Researcher: The target is a nucleotidyltransferase domain protein from Halobacteria: MSRDERPETRLDDAVREQLERVLAEHPVSFAMLFGSAGRETLSDTSALDLAVEFESLRPTDDGYSQVYLELTAAVDDAVSRSVDVVDIHSMSPAFARAAFDHGVVLVGSDAQRERLERDLAGEASTVADAHERVAAAANRLREGQ

The starting design is a 71-residue minibinder: PSERTIRLARKLLSRILSPDDPHFQALMKAFEENDPEKAFDAMFDMEEAYRGSPNYPHVQAFARIIRRRLQ

A model of the two together, with the target as the first chain:
Amino acid sequence: MSRDERPETRLDDAVREQLERVLAEHPVSFAMLFGSAGRETLSDTSALDLAVEFESLRPTDDGYSQVYLELTAAVDDAVSRSVDVVDIHSMSPAFARAAFDHGVVLVGSDAQRERLERDLAGEASTVADAHERVAAAANRLREGQ
Amino acid sequence: PSERTIRLARKLLSRILSPDDPHFQALMKAFEENDPEKAFDAMFDMEEAYRGSPNYPHVQAFARIIRRRLQ
């Protein structure tokens, strides 16, 4: 019942649903709100920060700009609130780590989130995440457990 | 045009053209002057300049999006 429950935020449920619907109509494999929305410090006028991963395209690939422009415009058309779309693969490791610390997944699984965080932030995730699997007993993990 | 539209246009176009591109600069100047006729002219000139280039589909998509917001 509550296993897929999202954190309570100030974000309007209608806006969240609009974002999810638009993202589902584009070639997005993962999407996550971060920044003030993820930290539950969103004001009524704050821009939303949205991290995305496209299924087959990365920022350096031919044709990327058209896919990015189409998504960004579609989000702007569907949602009255300002949304800053950031490709997750364009983030520095430090920025990615900060984004994941309080990220709220809109598209994708928890397994994808963990894999992306590991790959993009360079190490196992936050101390909080590390307490379950890495800790002391963790095999060869960097003390993630 | 609204500040939201200008910010969106700058964000989108910077994915396609250098900020030093004269067509980028002409469009931003038209926005700064709040002159929609100059903005339409700048986008038309941009599309003509890039016709036949690999960037043309992106420029065309950009111009369609922004024209709708200026109407």
């Amino acid at each position: 019942m509550s296993r897929d429950e999202r954190p309570e935020t100030r974000l309007d449920d209608a806006v969240r649903e609009q974002l999810e619907r638009v993202l589902a109509e584009h070639p997005v494999s993962f999407a996550m709100l971060f920044g003030s929305a993820g930290r539950e410090t969103l004001s009524d006028t704050s821009a939303l920060d949205l991290a995305v991963e496209f299924e087959s395209l990365r920022p350096t690939d031919d044709g990327y700009s058209q896919v990015y422009l189409e998504l960004t415009a579609a989000v702007d058309d569907a949602v009255s609130r300002s949304v800053d779309v950031v490709d997750i693969h364009s983030m520095s490791p430090a920025f990615a780590r900060a984004a994941f610390d309080h990220g709220v997944v809109l598209v994708g699984s928890d397994a994808q989130r963990e894999r992306l965080e590991r790959d993009l932030a360079g190490e196992a995730s936050t101390v909080a995440d590390a307490h379950e699997r890495v800790a002391a007993a963790a095999n060869r993990l960097r003390e993630g457990q | 045009p609204s500040e939201r539209t200008i910010r969106l246009a700058r964000k989108l176009l910077s994915r396609i053209l250098s900020p030093d591109d004269p067509h980028f600069q002409a469009l931003m100047k038209a926005f700064e002057e709040n002159d929609p006729e100059k903005a339409f002219d700048a986008m038309f000139d941009m599309e003509e300049a890039y016709r036949g280039s690999p960037n043309y589909p992106h420029v065309q998509a950009f111009a369609r999006i922004i024209r709708r917001r200026l109407q």

How does it sit?

Modeller: All structures and binding effects here are predictions, and experiments might show otherwise. Binder helices 1 and 4 lie against a target helix. On helix 1, Leu8 rests on target Asp76, Leu12 on Leu69 and Thr72, and Arg15 on Tyr68, while Arg4 and Lys11 form salt bridges with target Asp76 and Asp84, respectively. Helix 4 contributes His58, Ile65 and Arg69.

Researcher: The first trial is R69K. Binder Arg69 pairs with target Asp76 and Asp77. What is that likely to do to binding?

Modeller: Likely very little, so the starting design remains the current lead. The pose shifts and lysine pairs only with Asp77. New contacts, including a hydrogen bond from binder His58 to target Ser65, may compensate.

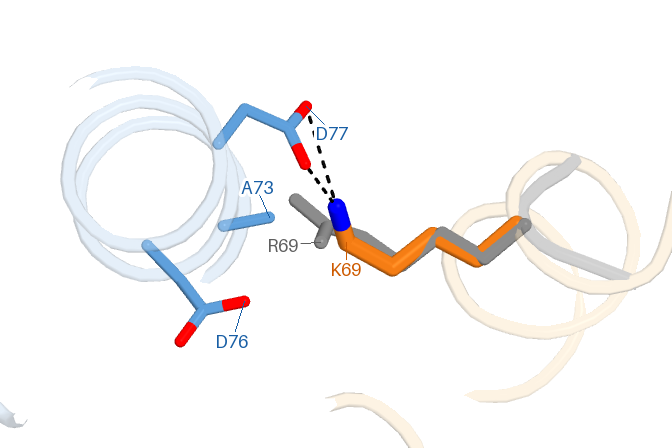
R69K is shown with the old side chain gray, the new one orange, and target Ala73, Asp76 and Asp77 blue. Each close-up shows one of several predicted models, with close polar atoms joined by dashes; only those that persist from model to model count as bonds in the text.

Researcher: Suppose H58M/R64S were present. Binder His58 touches target Gly63 and Ser65, while Arg64 has no steady partner. Would this be a poorer binder?

Modeller: No, it is predicted to be far better, and becomes the current lead. In a shifted pose, Met58 nestles against target Ser65, Tyr68 and Leu69, and binder Arg15 gains hydrogen bonds to Tyr68 and the Val85 backbone. Flexible, nonpolar methionine plausibly suits this patch, though neither substitution is tested alone.

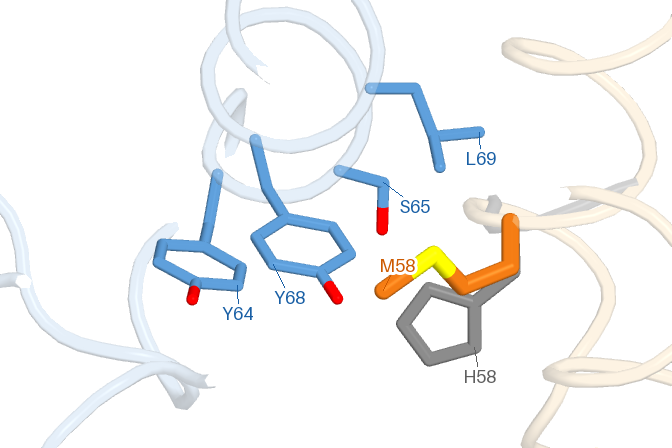
H58M is shown with target Tyr64, Ser65, Tyr68 and Leu69, the old binder overlaid on the new pose.

Researcher: Binder Phe62 grazes target Leu69, and Arg69 now pairs with Asp77 alone. After F62L/R69N, does binding go down?

Modeller: Yes, predicted binding falls sharply. No reliable pose emerges. Losing the salt bridge could matter, as could shrinking the phenylalanine.

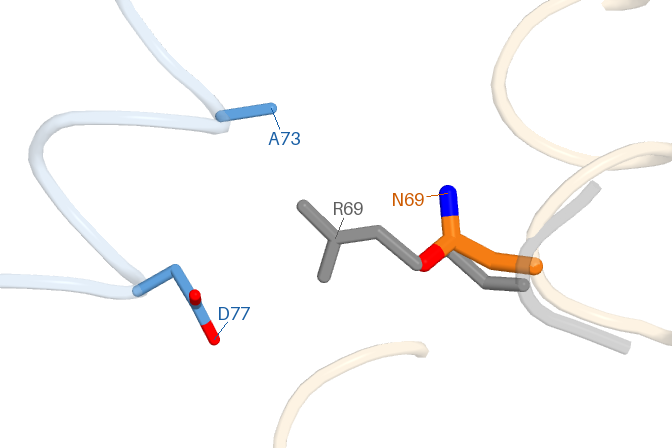
R69N is shown with target Ala73 and Asp77.

Researcher: Claim: R69K, revisiting that partner of target Asp77, improves on the current lead. Agree or disagree?

Modeller: Disagree; it is predicted to bind worse. Lysine keeps the salt bridge, so the contacts don't explain the drop. A substitution tolerated in one design can be costly in another.

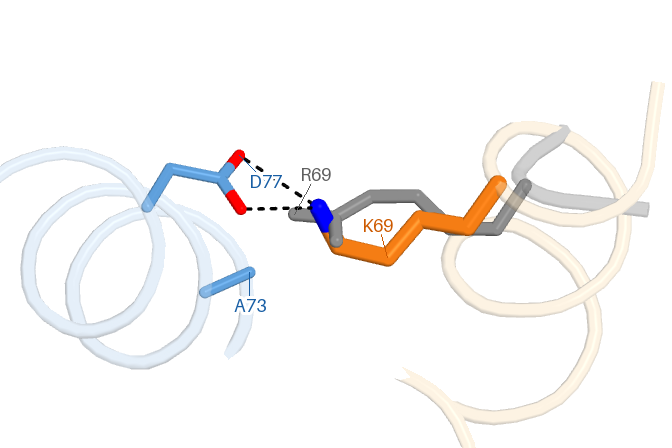
R69K is shown with target Ala73 and Asp77.

Researcher: Binder Pro57, on helix 4, just brushes target Ser65. Following P57Y, how does binding compare with the current lead?

Modeller: It is computed to be far worse. Tyrosine finds no steady partner, and binder Arg15 loses its hydrogen bond to target Val85. Proline may matter for local backbone shape.

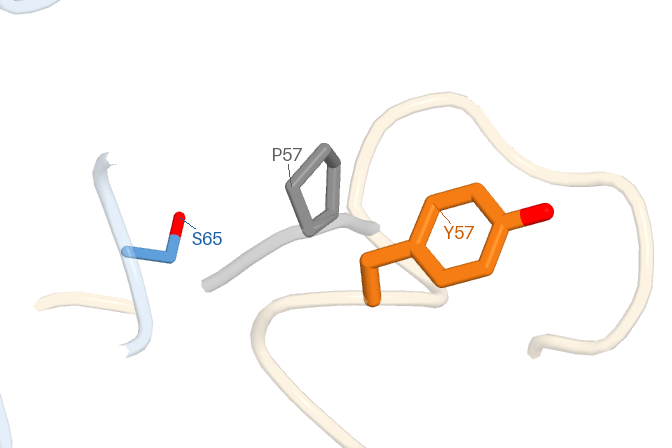
P57Y is shown with target Ser65.

Researcher: Binder Met58 lies against target Ser65, Tyr68 and Leu69. Is it true that M58V leaves binding unaffected?

Modeller: No, binding is expected to drop. The pose shifts, and valine only skims target Gln66 and Leu69. Its short, branched side chain probably lacks methionine's reach.

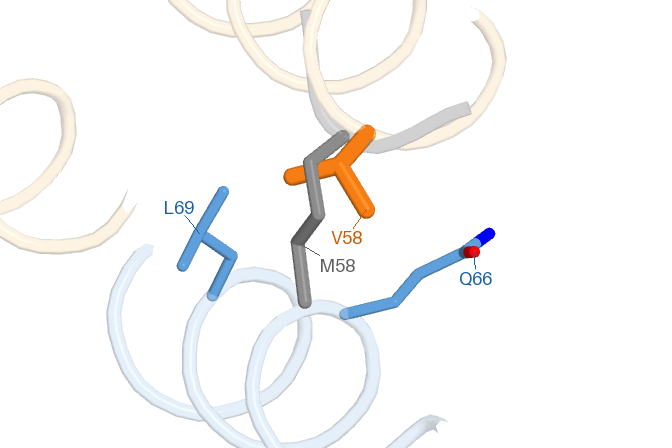
M58V is shown with target Gln66 and Leu69, the old binder overlaid on the new pose.

Researcher: Binder Ile65 rests on target Leu69 and Glu70, and Pro57 lies by Ser65. What is P57L/I65S likely to do?

Modeller: Likely diminish binding greatly. The binder cannot be placed with confidence. Small, polar serine may leave target Leu69 uncovered, but replacing the proline could also contribute.

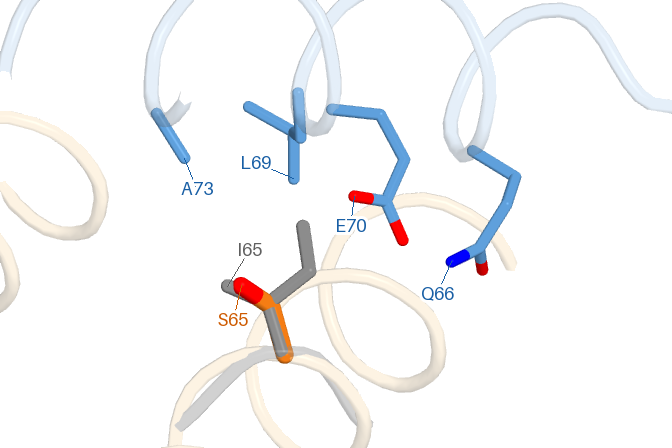
I65S is overlaid on the earlier pose, beside target Gln66, Leu69, Glu70 and Ala73.

Researcher: Suppose K11E/L12H/R15Y/A61S were present. Binder Lys11 bonds to the target's Val83 backbone, Leu12 touches Thr72, Arg15 holds Tyr68 and Val85, and Ala61 meets Ser65 and Gln66. Would binding be poorer?

Modeller: Yes, far poorer in the prediction, with no dependable pose. Trading away positive charge near an acidic surface and making nonpolar contacts polar are both plausible causes.

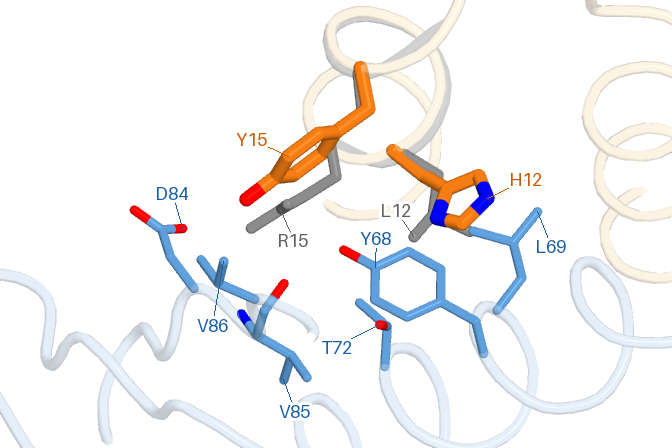
R15Y and L12H are overlaid on the earlier pose, near target Tyr68, Leu69, Thr72 and Val85.

Researcher: R15K alone changes that same partner of target Tyr68 and Val85. Does binding go down?

Modeller: No, predicted binding goes up, making this the current lead. Lys15 keeps those contacts and adds a salt bridge to target Asp84, which probably explains the gain.

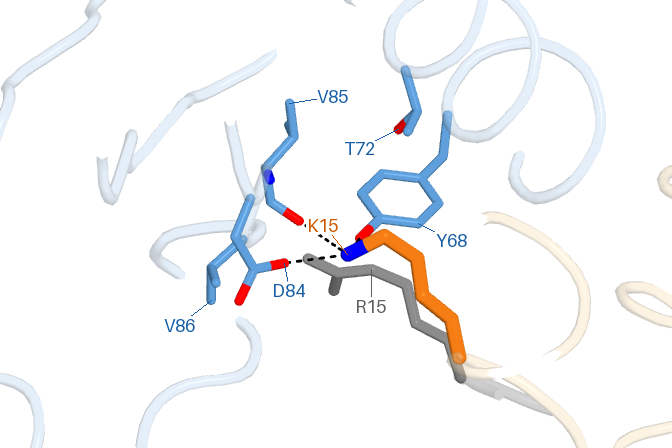
R15K is shown with target Tyr68, Thr72, Asp84 and Val85.

Researcher: Binder Arg4 engages target Asp76 and Asp77, Leu8 touches Ala73 and Asp76, Lys15 pairs with Asp84, and Ile65 covers Leu69. Claim: R4N/L8F/K15Y/I65F binds better. Agree?

Modeller: Disagree; modelled binding is far worse, and the pose is uncertain. The aromatic rings may crowd the interface while salt bridges disappear.

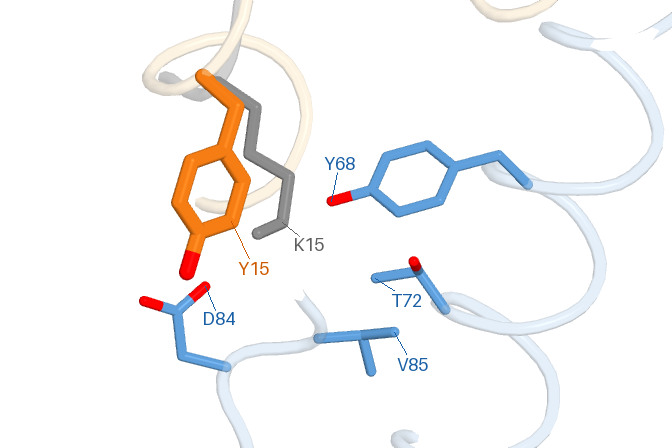
K15Y is overlaid on the earlier pose, beside target Tyr68, Thr72, Asp84 and Val85.

Researcher: Binder Arg68 pairs with target Glu70, which Ile65 also touches along with Leu69. How does I65Y/R68N compare with the current lead?

Modeller: It is predicted to bind far worse. Tyr65 meets target Ala73 instead, Asn68 has no lasting contact, and binder Lys15 loses its hydrogen bonds to Tyr68 and Val85. Added bulk, lost charge or both may be responsible.

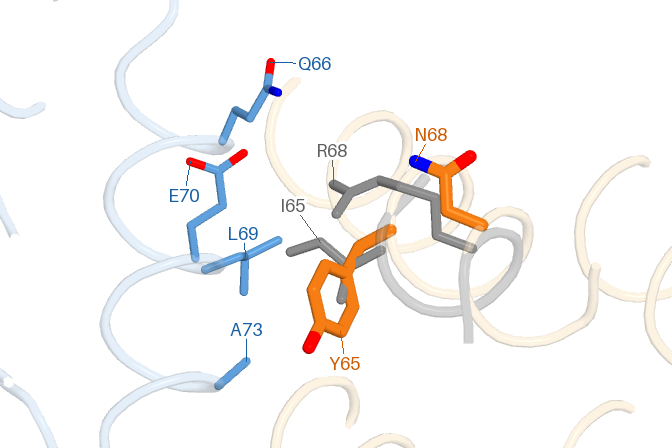
I65Y/R68N is shown with target Gln66, Leu69, Glu70 and Ala73.

Researcher: Binder Phe24, on helix 2, makes no steady target contact. Would F24Y leave binding unaffected?

Modeller: Yes, essentially unaffected in the prediction, and it is not kept. Tyrosine also stays off the target, presumably leaving its hydroxyl nothing to add.

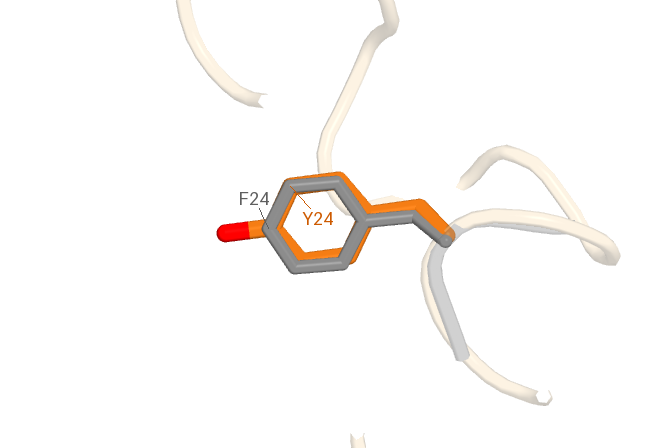
F24Y is shown with no target residue close enough to draw.

Researcher: Binder Arg4 pairs with target Asp77, Leu12 touches Thr72, Ala61 meets Ser65 and Gln66, and Arg68 pairs with Glu70. What is R4Y/L12V/A61F/R68H likely to do?

Modeller: Likely weaken binding severely. No trustworthy pose results. Phenylalanine may not fit where alanine sits against the target helix, though the other substitutions cloud that reading.

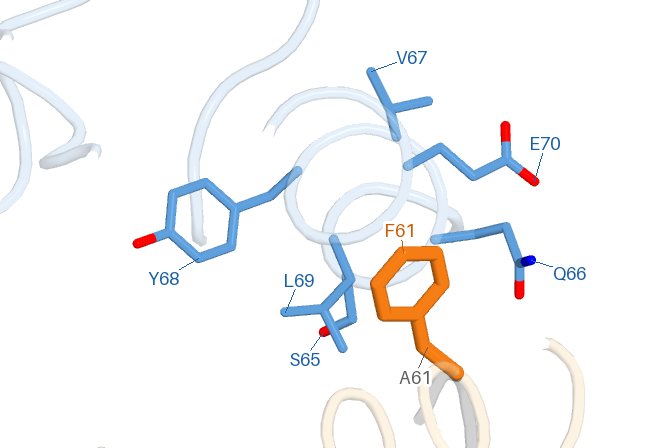
A61F is overlaid on the earlier pose, beside target Ser65 through Glu70.

Researcher: Suppose D41A were present, replacing a helix 3 aspartate with no regular target partner. Would the binder be poorer?

Modeller: No, it is predicted to be about as good, so the current lead stays. Alanine gains no contact, and binder Lys15 loses its hydrogen bond to target Val85 without evident cost.

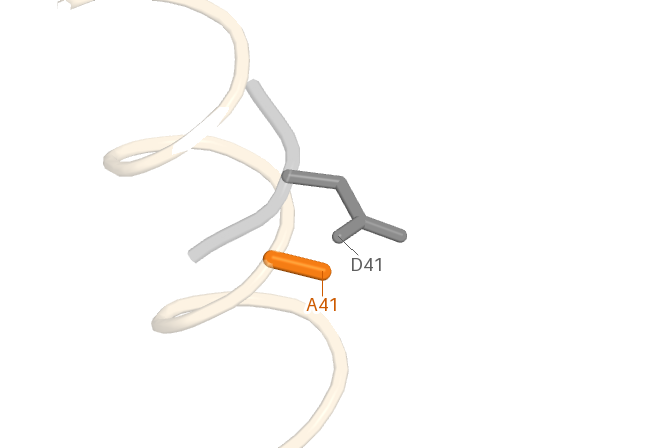
D41A is shown with no target residue close enough to draw.

Researcher: Binder Arg4 and Lys15 pair with target Asp77 and Asp84, Leu12 touches Thr72, and Pro57 grazes Ser65. After R4F/L12V/K15M/P57V, does binding go down?

Modeller: Yes, computed binding drops steeply, with no clear pose. Methionine cannot reproduce lysine's salt bridge, which is one possible cause among several.

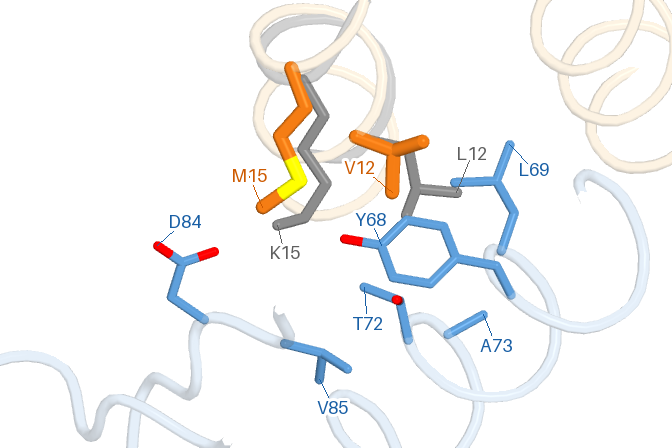
K15M and L12V are overlaid on the earlier pose, near target Tyr68, Thr72, Asp84 and Val85.

Researcher: Binder Arg4 bonds to target Asp76 and Asp77, and Ile16 skims Leu69, while binder Phe44 and Ile66 lack steady target contacts. Claim: R4P/I16V/F44H/I66M binds better. Agree?

Modeller: Agree, it is predicted to bind better and becomes the current lead. Pro4 only brushes target Asp76, Val16 still skims Leu69, and His44 and Met66 find no partners. Elsewhere, binder Lys11 settles against target Thr72, and Lys15 and Ala61 against Leu69. Closer packing may outweigh the lost arginine bonds, but no single substitution can take the credit.

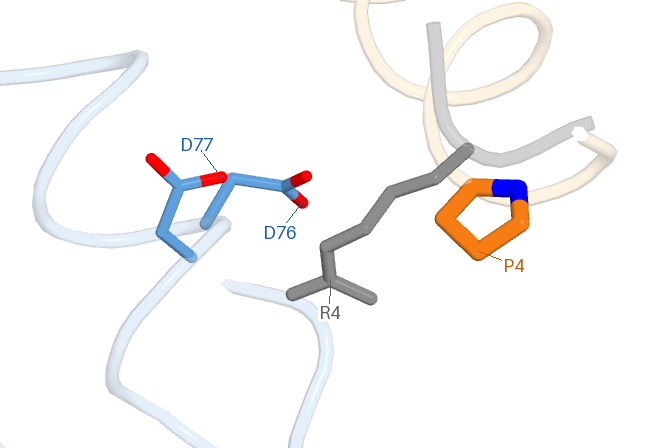
R4P is shown with target Asp76 and Asp77.

Researcher: Binder Lys11 now contacts target Thr72, Asp76 and the Val83 backbone, while Ile65 still covers Leu69 and Glu70. How does K11R/I65F compare?

Modeller: Predicted binding is far worse. Arg11 keeps the Asp76 salt bridge but loses Thr72 and Val83, Phe65 moves to target Ala73, and binder Lys15 leaves Leu69. Tyrosine at 65 moves the same way, suggesting that rings fit poorly there, although arginine may share the blame.

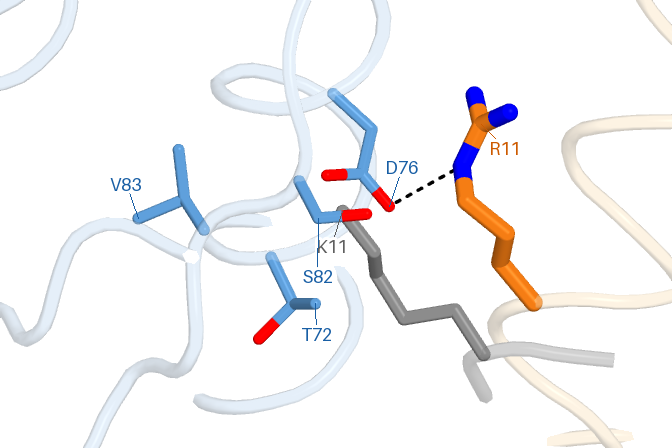
K11R is shown with target Thr72, Asp76, Ser82 and Val83.

Researcher: Which design is best overall?

Modeller: The one carrying R4P/R15K/I16V/F44H/H58M/R64S/I66M, with a confidently modelled interface and far better predicted binding than the start: PSEPTIRLARKLLSKVLSPDDPHFQALMKAFEENDPEKAFDAMHDMEEAYRGSPNYPMVQAFASIMRRRLQ

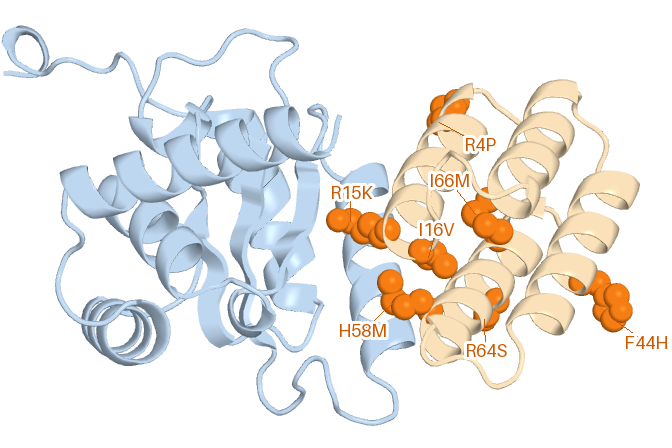
The final complex shows the target pale blue and the binder pale orange, with side chains that differ from the start as orange spheres.

Researcher: What does this target want from a binder?

Modeller: The predictions favor nonpolar side chains along the target helix from Ser65 to Ala73. On the binder, that means leucines at 8 and 12, a long, flexible methionine at 58, a small alanine at 61 and isoleucine at 65.

Around them, they favor positive charges facing the target's acids: binder Lys11 with Asp76, Lys15 with Asp84, Arg68 with Glu70 and Arg69 with Asp77. Charge alone is not enough, since single substitutions favor lysine at 15 and, once H58M/R64S is present, arginine at 69.

They argue against valine at 58 and tyrosine in place of Pro57. Aromatic rings at binder positions 15, 61 and 65 also look best avoided, though that evidence comes only from combined substitutions.